# Paired replacements in a minibinder against a Paenibacillus transcriptional repressor

The surface that the binder covers on its target, a transcriptional repressor from Paenibacillus, combines a helical face with neighbouring loops and strands. It presents aromatic, aliphatic and polar side chains.

Target sequence, possibly a single domain: MAQSDLNQALQHIRSKNIPLTPQRYALLEYLYTRDSYTTVKDICDALNERYPHINATSVYSSLHVFKQLGLVRELAVNDTFLRYEAAICS

Starting minibinder, 78 residues: NESEEEFEFEEFEKMLKRLLKIAAKAVKKFRKELKKAGGDEEEIQARVKDFIKKEFPEDLSLEEKELLFFAIIELLRQ

This is the structural model for those sequences.
């Protein structure tokens, strides 16, 4: 189920000729294996173990790409940082 | 349309580079303020949010303001 949604998202990226770096793959995988929305800070913290140089600006850049492709939803929650979640759900 | 999609991503990248330049300039100011605050990061974050709000009230989207905020904070931690 989560793997099936992730595979669908990956297929969508490939169909758009968008570069899929290891960091972008890890970000997409992280969002697609969660049950709830999260923040850029949480994403950075989760991914820094494997990618110590990943930072908020690189995460925002990838999220922008995914949002434009319909793979990620961006949520504004009252007076707090933006939230992000997988947009493809089965 | 690949051409329109490539143009949109290129425009985002240009905006990102512009925001990083703004962040680098702002860091010089906030590095002094951080020393005065004794390393109180929460106080400095509030001042950075206020700076962005006052300097770019209608120029930046919510996403761009958050990006600028984190760019400044990350540079201050270096």
């Amino acid at each position: 189920m989560a793997q099936s949604d992730l595979n669908q998202a990956l297929q969508h990226i490939r169909s758009k000729n968008i570069p899929l770096t290891p960091q972008r793959y890890a970000l997409l995988e992280y969002l697609y294996t969660r049950d709830s929305y999260t923040t850029v800070k949480d994403i950075c913290d989760a991914l820094n173990e494997r990618y110590p140089h990943i930072n908020a600006t690189s995460v925002y850049s990838s999220l922008h790409v995914f949002k434009q492709l319909g793979l990620v939803r961006e949520l504004a929650v009252n007076d707090t940082f933006l939230r992000y979640e997988a947009a493809i759900c089965s | 349309n690949e051409s329109e999609e490539e143009f949109e991503f290129e425009e985002f990248e240009k905006m990102l580079k512009r925001l990083l330049k703004i962040a680098a300039k702002a860091v010089k100011k906030f590095r002094k303020e951080l020393k005065k605050a004794g390393g109180d990061e929460e106080e400095i974050q509030a001042r950075v949010k206020d700076f962005i709000k006052k300097e770019f009230p209608e120029d930046l989207s919510l996403e761009e303001k958050e990006l600028l905020f984190f760019a400044i904070i990350e540079l201050l931690r270096q």

All structures and binding outcomes described here are computational predictions, not measurements. Each round modifies the reference, meaning the best design so far, and its replacements are discarded unless stated otherwise. The first reference is the starting design, which has no reliable placement on the target.

## Round 1: L20Y+E63I

Binder Leu20 in helix 1 becomes tyrosine and Glu63 in helix 3 becomes isoleucine; neither has assignable contacts. The variant's affinity is estimated to be lower than that of the reference. Its placement is also uncertain, so contacts offer no explanation.

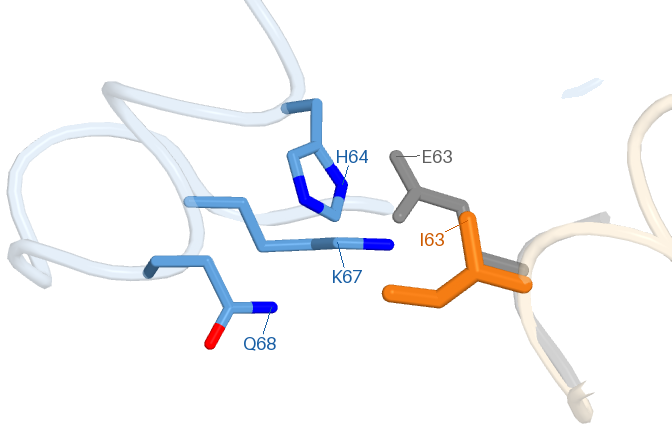
E63I near target His64, Lys67 and Gln68, with the old side chain gray, the new one orange and target residues blue. Dashes in these pictures mark polar contacts in a single prediction; the description keeps to bonds found in a majority of the models.

## Round 2: E63D+F70R

In binder helix 3, Glu63 shortens to aspartate and Phe70 trades its ring for a positive charge, their prior partners being unknown. The predicted interface is likely worse than the reference's. No dependable binding geometry emerges to show why.

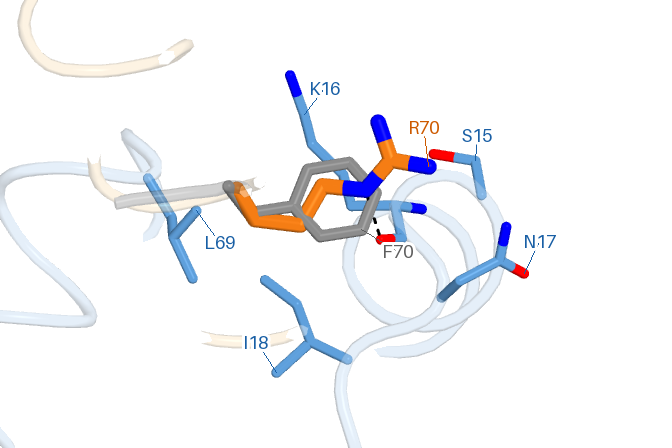
F70R with target Lys16, Ile18 and Leu69.

## Round 3: L34F+K49Y

Aromatic residues replace binder Leu34 in helix 1 and Lys49 in helix 2, both without defined contacts. For binding, the pair is predicted to be detrimental. The pose remains unresolved, as does the cause.

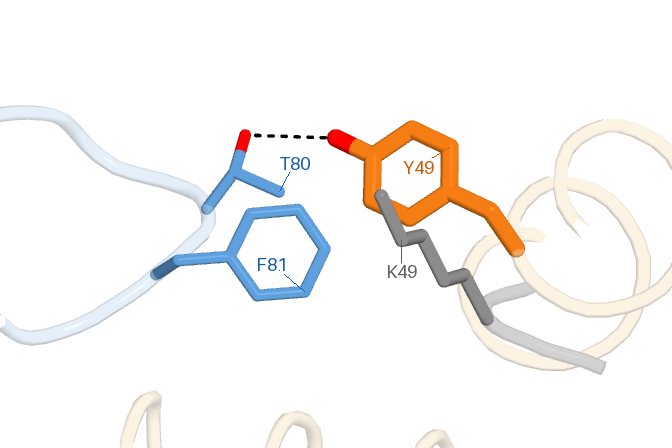
K49Y with target Thr80 and Phe81.

## Round 4: E63R+E66K

Binder Glu63 and Glu66, whose partners are undetermined, both reverse charge in helix 3. Estimated affinity falls below that of the reference. This stretch may prefer acidic residues, but there is no trustworthy pose to support that reading.

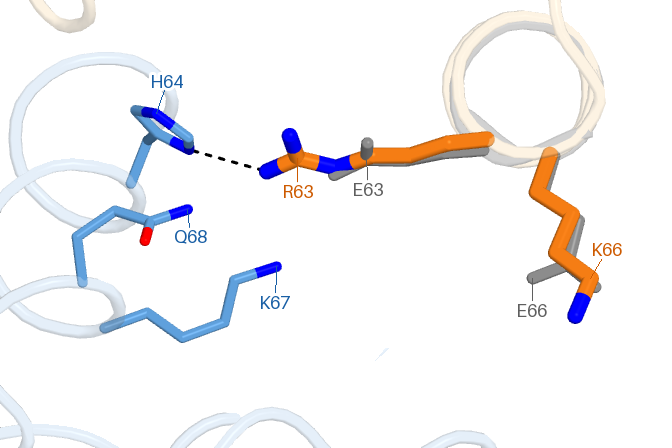
E63R+E66K with target His64, Lys67 and Gln68.

## Round 5: L62R+F69Y

In binder helix 3, Leu62 becomes arginine and Phe69 gains a hydroxyl; neither has established contacts beforehand. The modelled interface is better, and this variant becomes the reference.

Arg62 hydrogen-bonds to the backbone of target Asn78 and Thr80 and rests against Leu82, while Tyr69 lies against target Phe81. Arginine's long reach and multiple donors suit exposed loop carbonyls and may anchor the binder, although the two replacements cannot be credited separately.

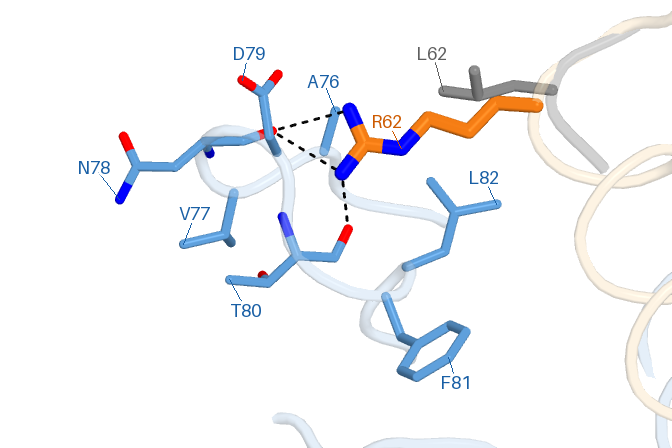
L62R with target residues Ala76 through Leu82.

## Round 6: E66D+Y69K

Binder Glu66 hydrogen-bonds to target Tyr60 and the Leu82 backbone, nestling among these residues and Phe81, which binder Tyr69 also touches. Replacing them with aspartate and lysine is predicted to be strongly detrimental to binding. The defined pose is lost, perhaps because aspartate cannot reach both partners and lysine offers Phe81 no ring.

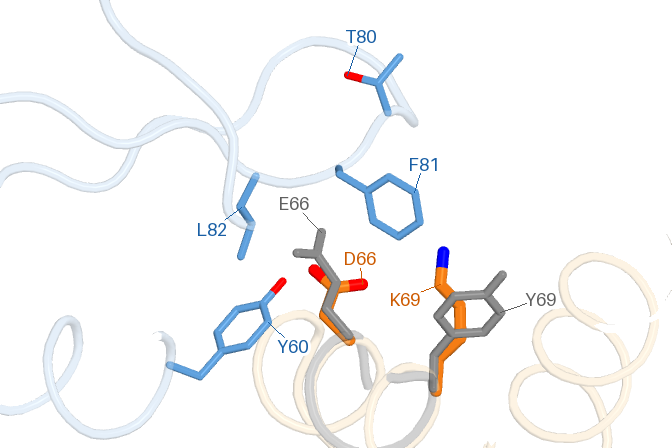
E66D+Y69K with target Tyr60, Phe81 and Leu82.

## Round 7: P57G+E66N

Glycine replaces binder Pro57, a loop residue without persistent target contact, and asparagine replaces Glu66, the link between target Tyr60 and Leu82. Affinity is estimated to be far below the reference's, and placement becomes uncertain. The shorter, neutral amide may break that link, while glycine could loosen the loop.

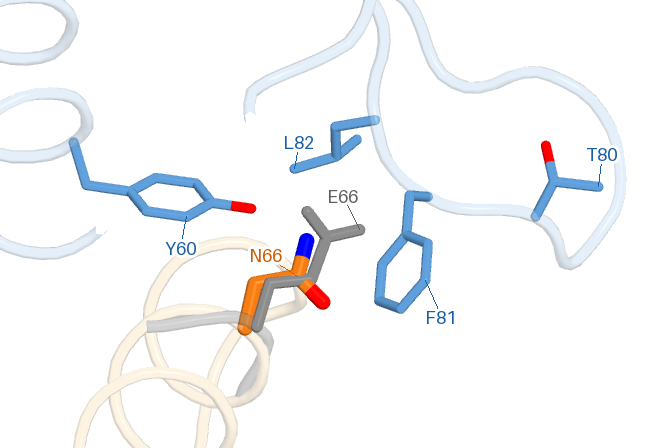
E66N with target Tyr60, Phe81 and Leu82.

## Round 8: E66N+E74D

The same Glu66 replacement accompanies a shortening of binder Glu74, a helix 3 residue that touches target Asn55 and Ala56 and hydrogen-bonds to the latter's backbone. The predicted interface is much worse than the reference's, with no settled geometry. Both positions may need glutamate's length to reach the target backbone.

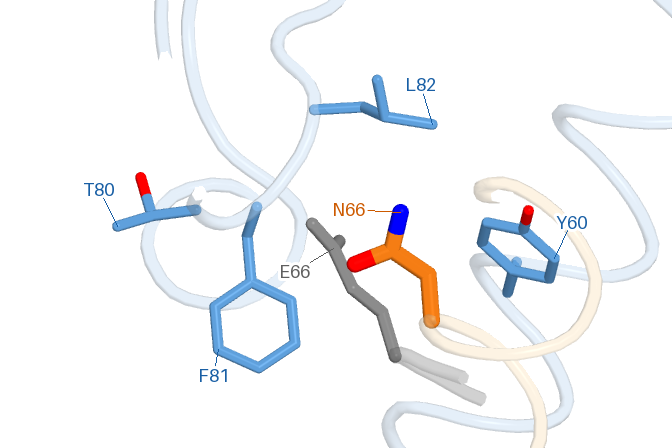
E66N with target Tyr60, Thr80, Phe81 and Leu82.

## Round 9: F70V+E74R

Binder Phe70, lying against target Ala56, Tyr60 and Phe81, becomes valine, and Glu74, bonded to the Ala56 backbone, becomes arginine. The expected effect on binding is highly detrimental. New contacts cannot be assigned, but valine probably underfills the aromatic site, and arginine's side chain cannot replace a hydrogen-bond acceptor.

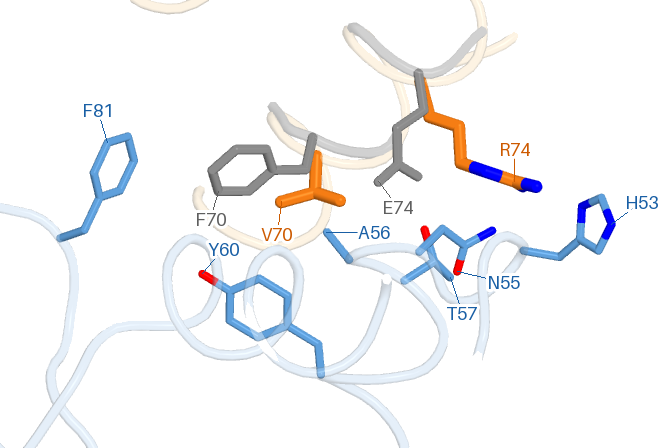
F70V+E74R with target Asn55, Ala56, Tyr60 and Phe81.

## Round 10: E66L+F70L

Leucines replace binder Glu66 and Phe70, which both contact target Tyr60 and Phe81. Computed affinity is far lower than that of the reference, and the pose is indeterminate. Hydrophobicity alone seems insufficient here, since leucine provides neither side-chain hydrogen bonds nor a flat ring.

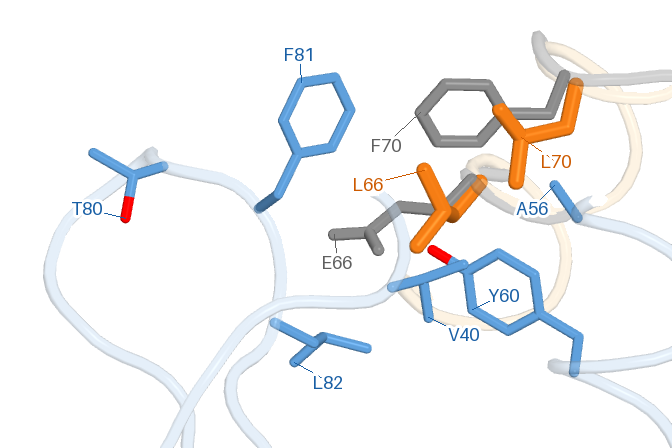
E66L+F70L with target Ala56, Tyr60, Phe81 and Leu82.

## Round 11: R62Y+E74S

Binder Arg62, bonded to the target backbone at Asn78 and Thr80, becomes tyrosine; Glu74, bonded at Ala56, becomes serine. The modelled interface is far poorer than the reference's and lacks a clear arrangement. Helix 3 plausibly loses a polar anchor near each end.

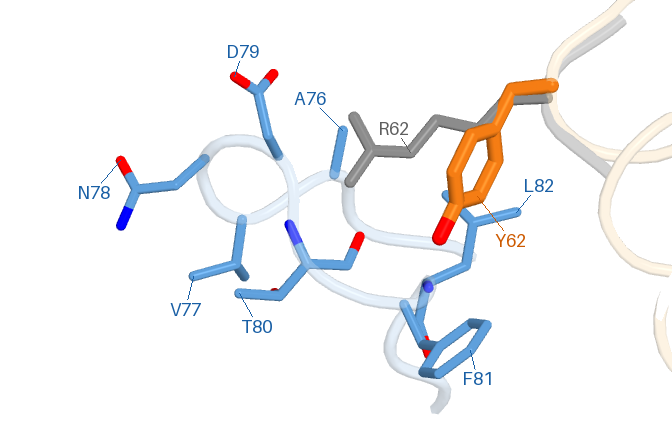
R62Y with target Asn78, Thr80 and Leu82.

## Round 12: E5N+A71N

Asparagines replace binder Glu5, which forms a salt bridge from helix 1 to target Lys16, and Ala71, which grazes target Thr57 from helix 3. The pair is predicted to be detrimental to binding, and placement is unreliable. Loss of the charge pair or asparagine's low helix propensity could be responsible.

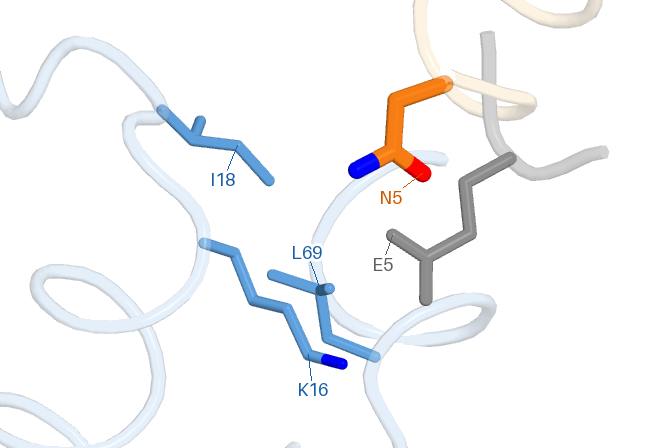
E5N with target Lys16, Ile18 and Leu69.

## Round 13: F12Y+E66R

Binder Phe12, resting against target Ser61 and His64 from helix 1, becomes tyrosine, and Glu66, bonded to target Tyr60 and Leu82, becomes arginine. Estimated affinity drops far below the reference's, with no credible pose. A bulky cation probably fits poorly where a carboxylate accepts hydrogen bonds; the added hydroxyl's role is unclear.

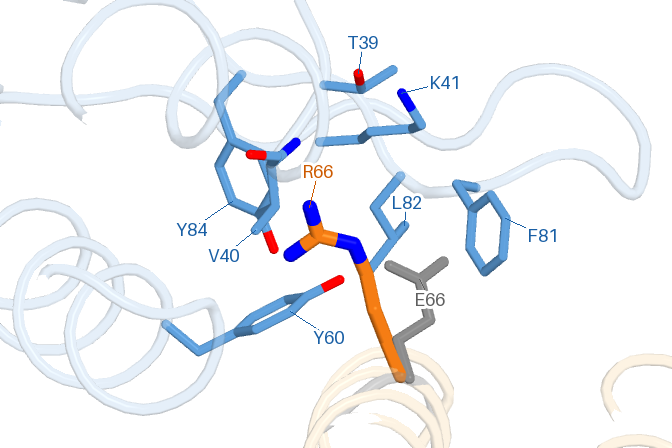
E66R with target Lys41, Tyr60, Phe81 and Leu82.

## Round 14: E8V+A71P

Binder Glu8 in helix 1 and Ala71, which only brush target Gln68 and Thr57 respectively, become valine and proline. The computed interface is much worse than the reference's, and its geometry is undefined. Such light contacts hardly explain this; more likely, proline distorts helix 3, and valine may weaken helix 1.

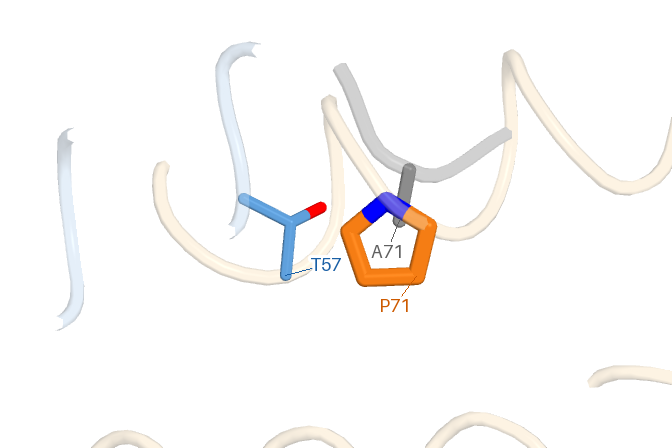
A71P with target Thr57.

## Round 15: F12L+E66L

Leucine replaces both binder Phe12, beside target Ser61 and His64, and Glu66, between target Tyr60 and Leu82. For predicted binding, the change is severely detrimental. The binder cannot be placed with confidence, consistent with lost hydrogen bonds and possibly thinner packing from helix 1.

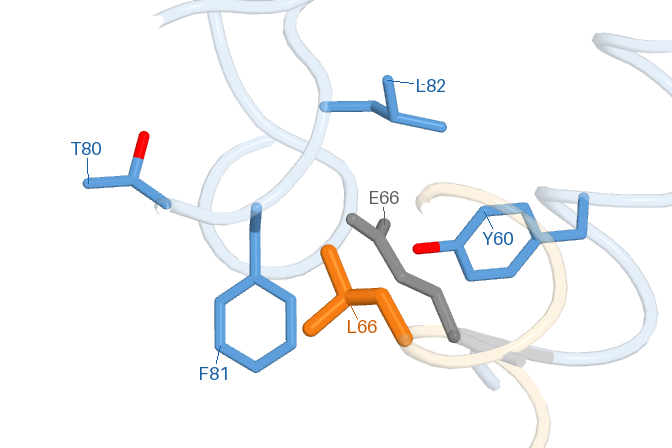
E66L with target Tyr60, Phe81 and Leu82.

## Round 16: F12N+R62T

Binder Phe12, against target Ser61 and His64, becomes asparagine, and Arg62, which reaches target Asn78 and Thr80, becomes threonine. Affinity is estimated to be much lower than the reference's. The pose is unresolved, and these small polar residues presumably supply neither the ring's surface nor arginine's reach.

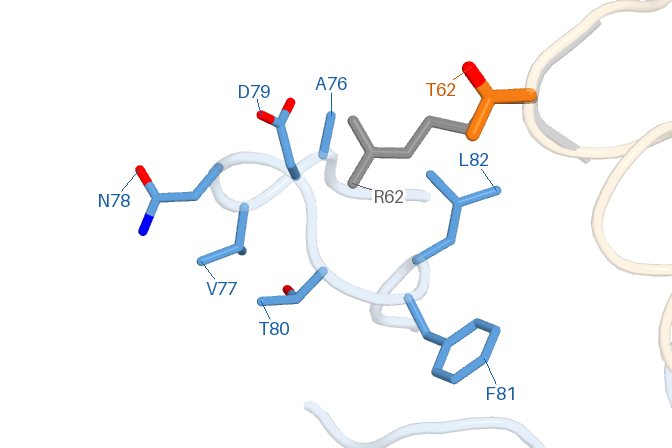
R62T with target Asn78, Thr80 and Leu82.

## Round 17: R62Y+F70I

Tyrosine replaces the binder's loop-contacting Arg62, and isoleucine replaces Phe70 against target Ala56, Tyr60 and Phe81. The predicted interface is far worse than the reference's, leaving no dependable contacts. Tyrosine probably cannot reproduce arginine's hydrogen bonding, and branched isoleucine may fit the aromatic site poorly.

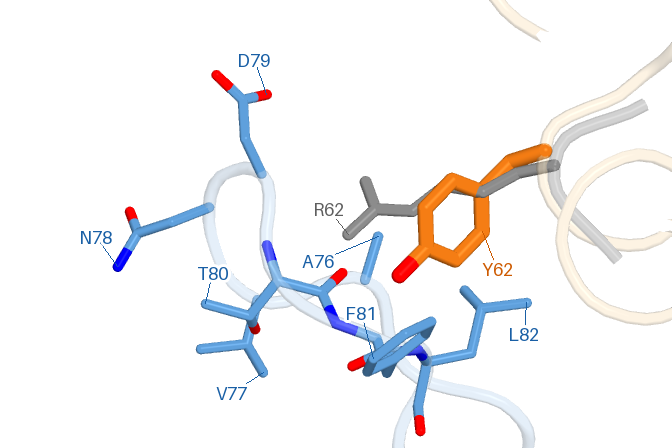
R62Y with target residues Ala76 through Leu82.

## Round 18: E2L+L67I

Binder Glu2, a loop residue with no lasting target contact, becomes leucine, and Leu67, which meets target Tyr60 from helix 3, becomes isoleucine. For binding, the pair is predicted to be strongly beneficial, and it is carried forward.

Leu2 likewise has no consistent partner, and Ile67 still meets Tyr60. Elsewhere, binder Glu8 gains packing and a hydrogen bond with target His64, binder Glu63 loses its hydrogen bond to that histidine, and binder Phe12 now reaches Tyr60. A subtle repositioning of the helices is plausible, but the local contacts do not explain the gain or show which replacement drives it.

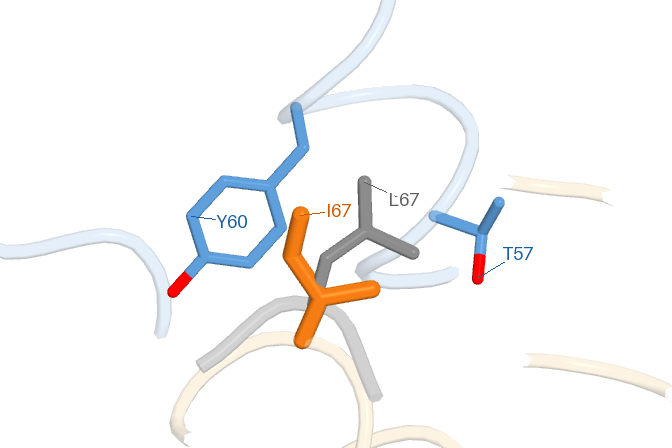
L67I with target Thr57 and Tyr60.

## E2L+L62R+L67I+F69Y and the target's preferences

The best design overall combines rounds 5 and 18. It has a confidently modelled interface and is predicted to bind far better than the start.

Final sequence: NLSEEEFEFEEFEKMLKRLLKIAAKAVKKFRKELKKAGGDEEEIQARVKDFIKKEFPEDLSREEKEILYFAIIELLRQ

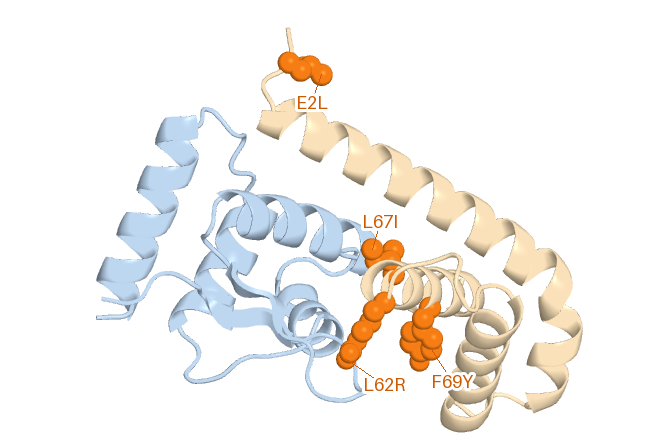
The final complex, with the target pale blue, the binder pale orange and side chains differing from the start as orange spheres.

The predictions favor hydrophobic packing around target Tyr60 and Phe81. Binder Phe70 touches both rings, Phe12 and Ile67 meet Tyr60, and Tyr69 and Lys49 meet Phe81. They also favor long polar side chains that reach the target backbone: binder Arg62 to Asn78 and Thr80, Glu66 to Leu82 (with a further hydrogen bond to Tyr60), and Glu74 to Ala56.

Around this core, binder Glu5 and Glu63 form salt bridges with target Lys16 and Lys67, although Glu63 also lies near the target's own Glu74. Binder Glu8 and Glu13 hydrogen-bond to target His64 and Ser61 respectively, while binder Phe9 and Leu16 extend the packing along helix 1.

The predictions disfavor shortening or changing the charge of binder positions 62, 66 and 74, removing the rings at 12, 69 and 70, and placing poor helix formers at 71. Because every replacement is tested with a partner, these single-position preferences remain inferences.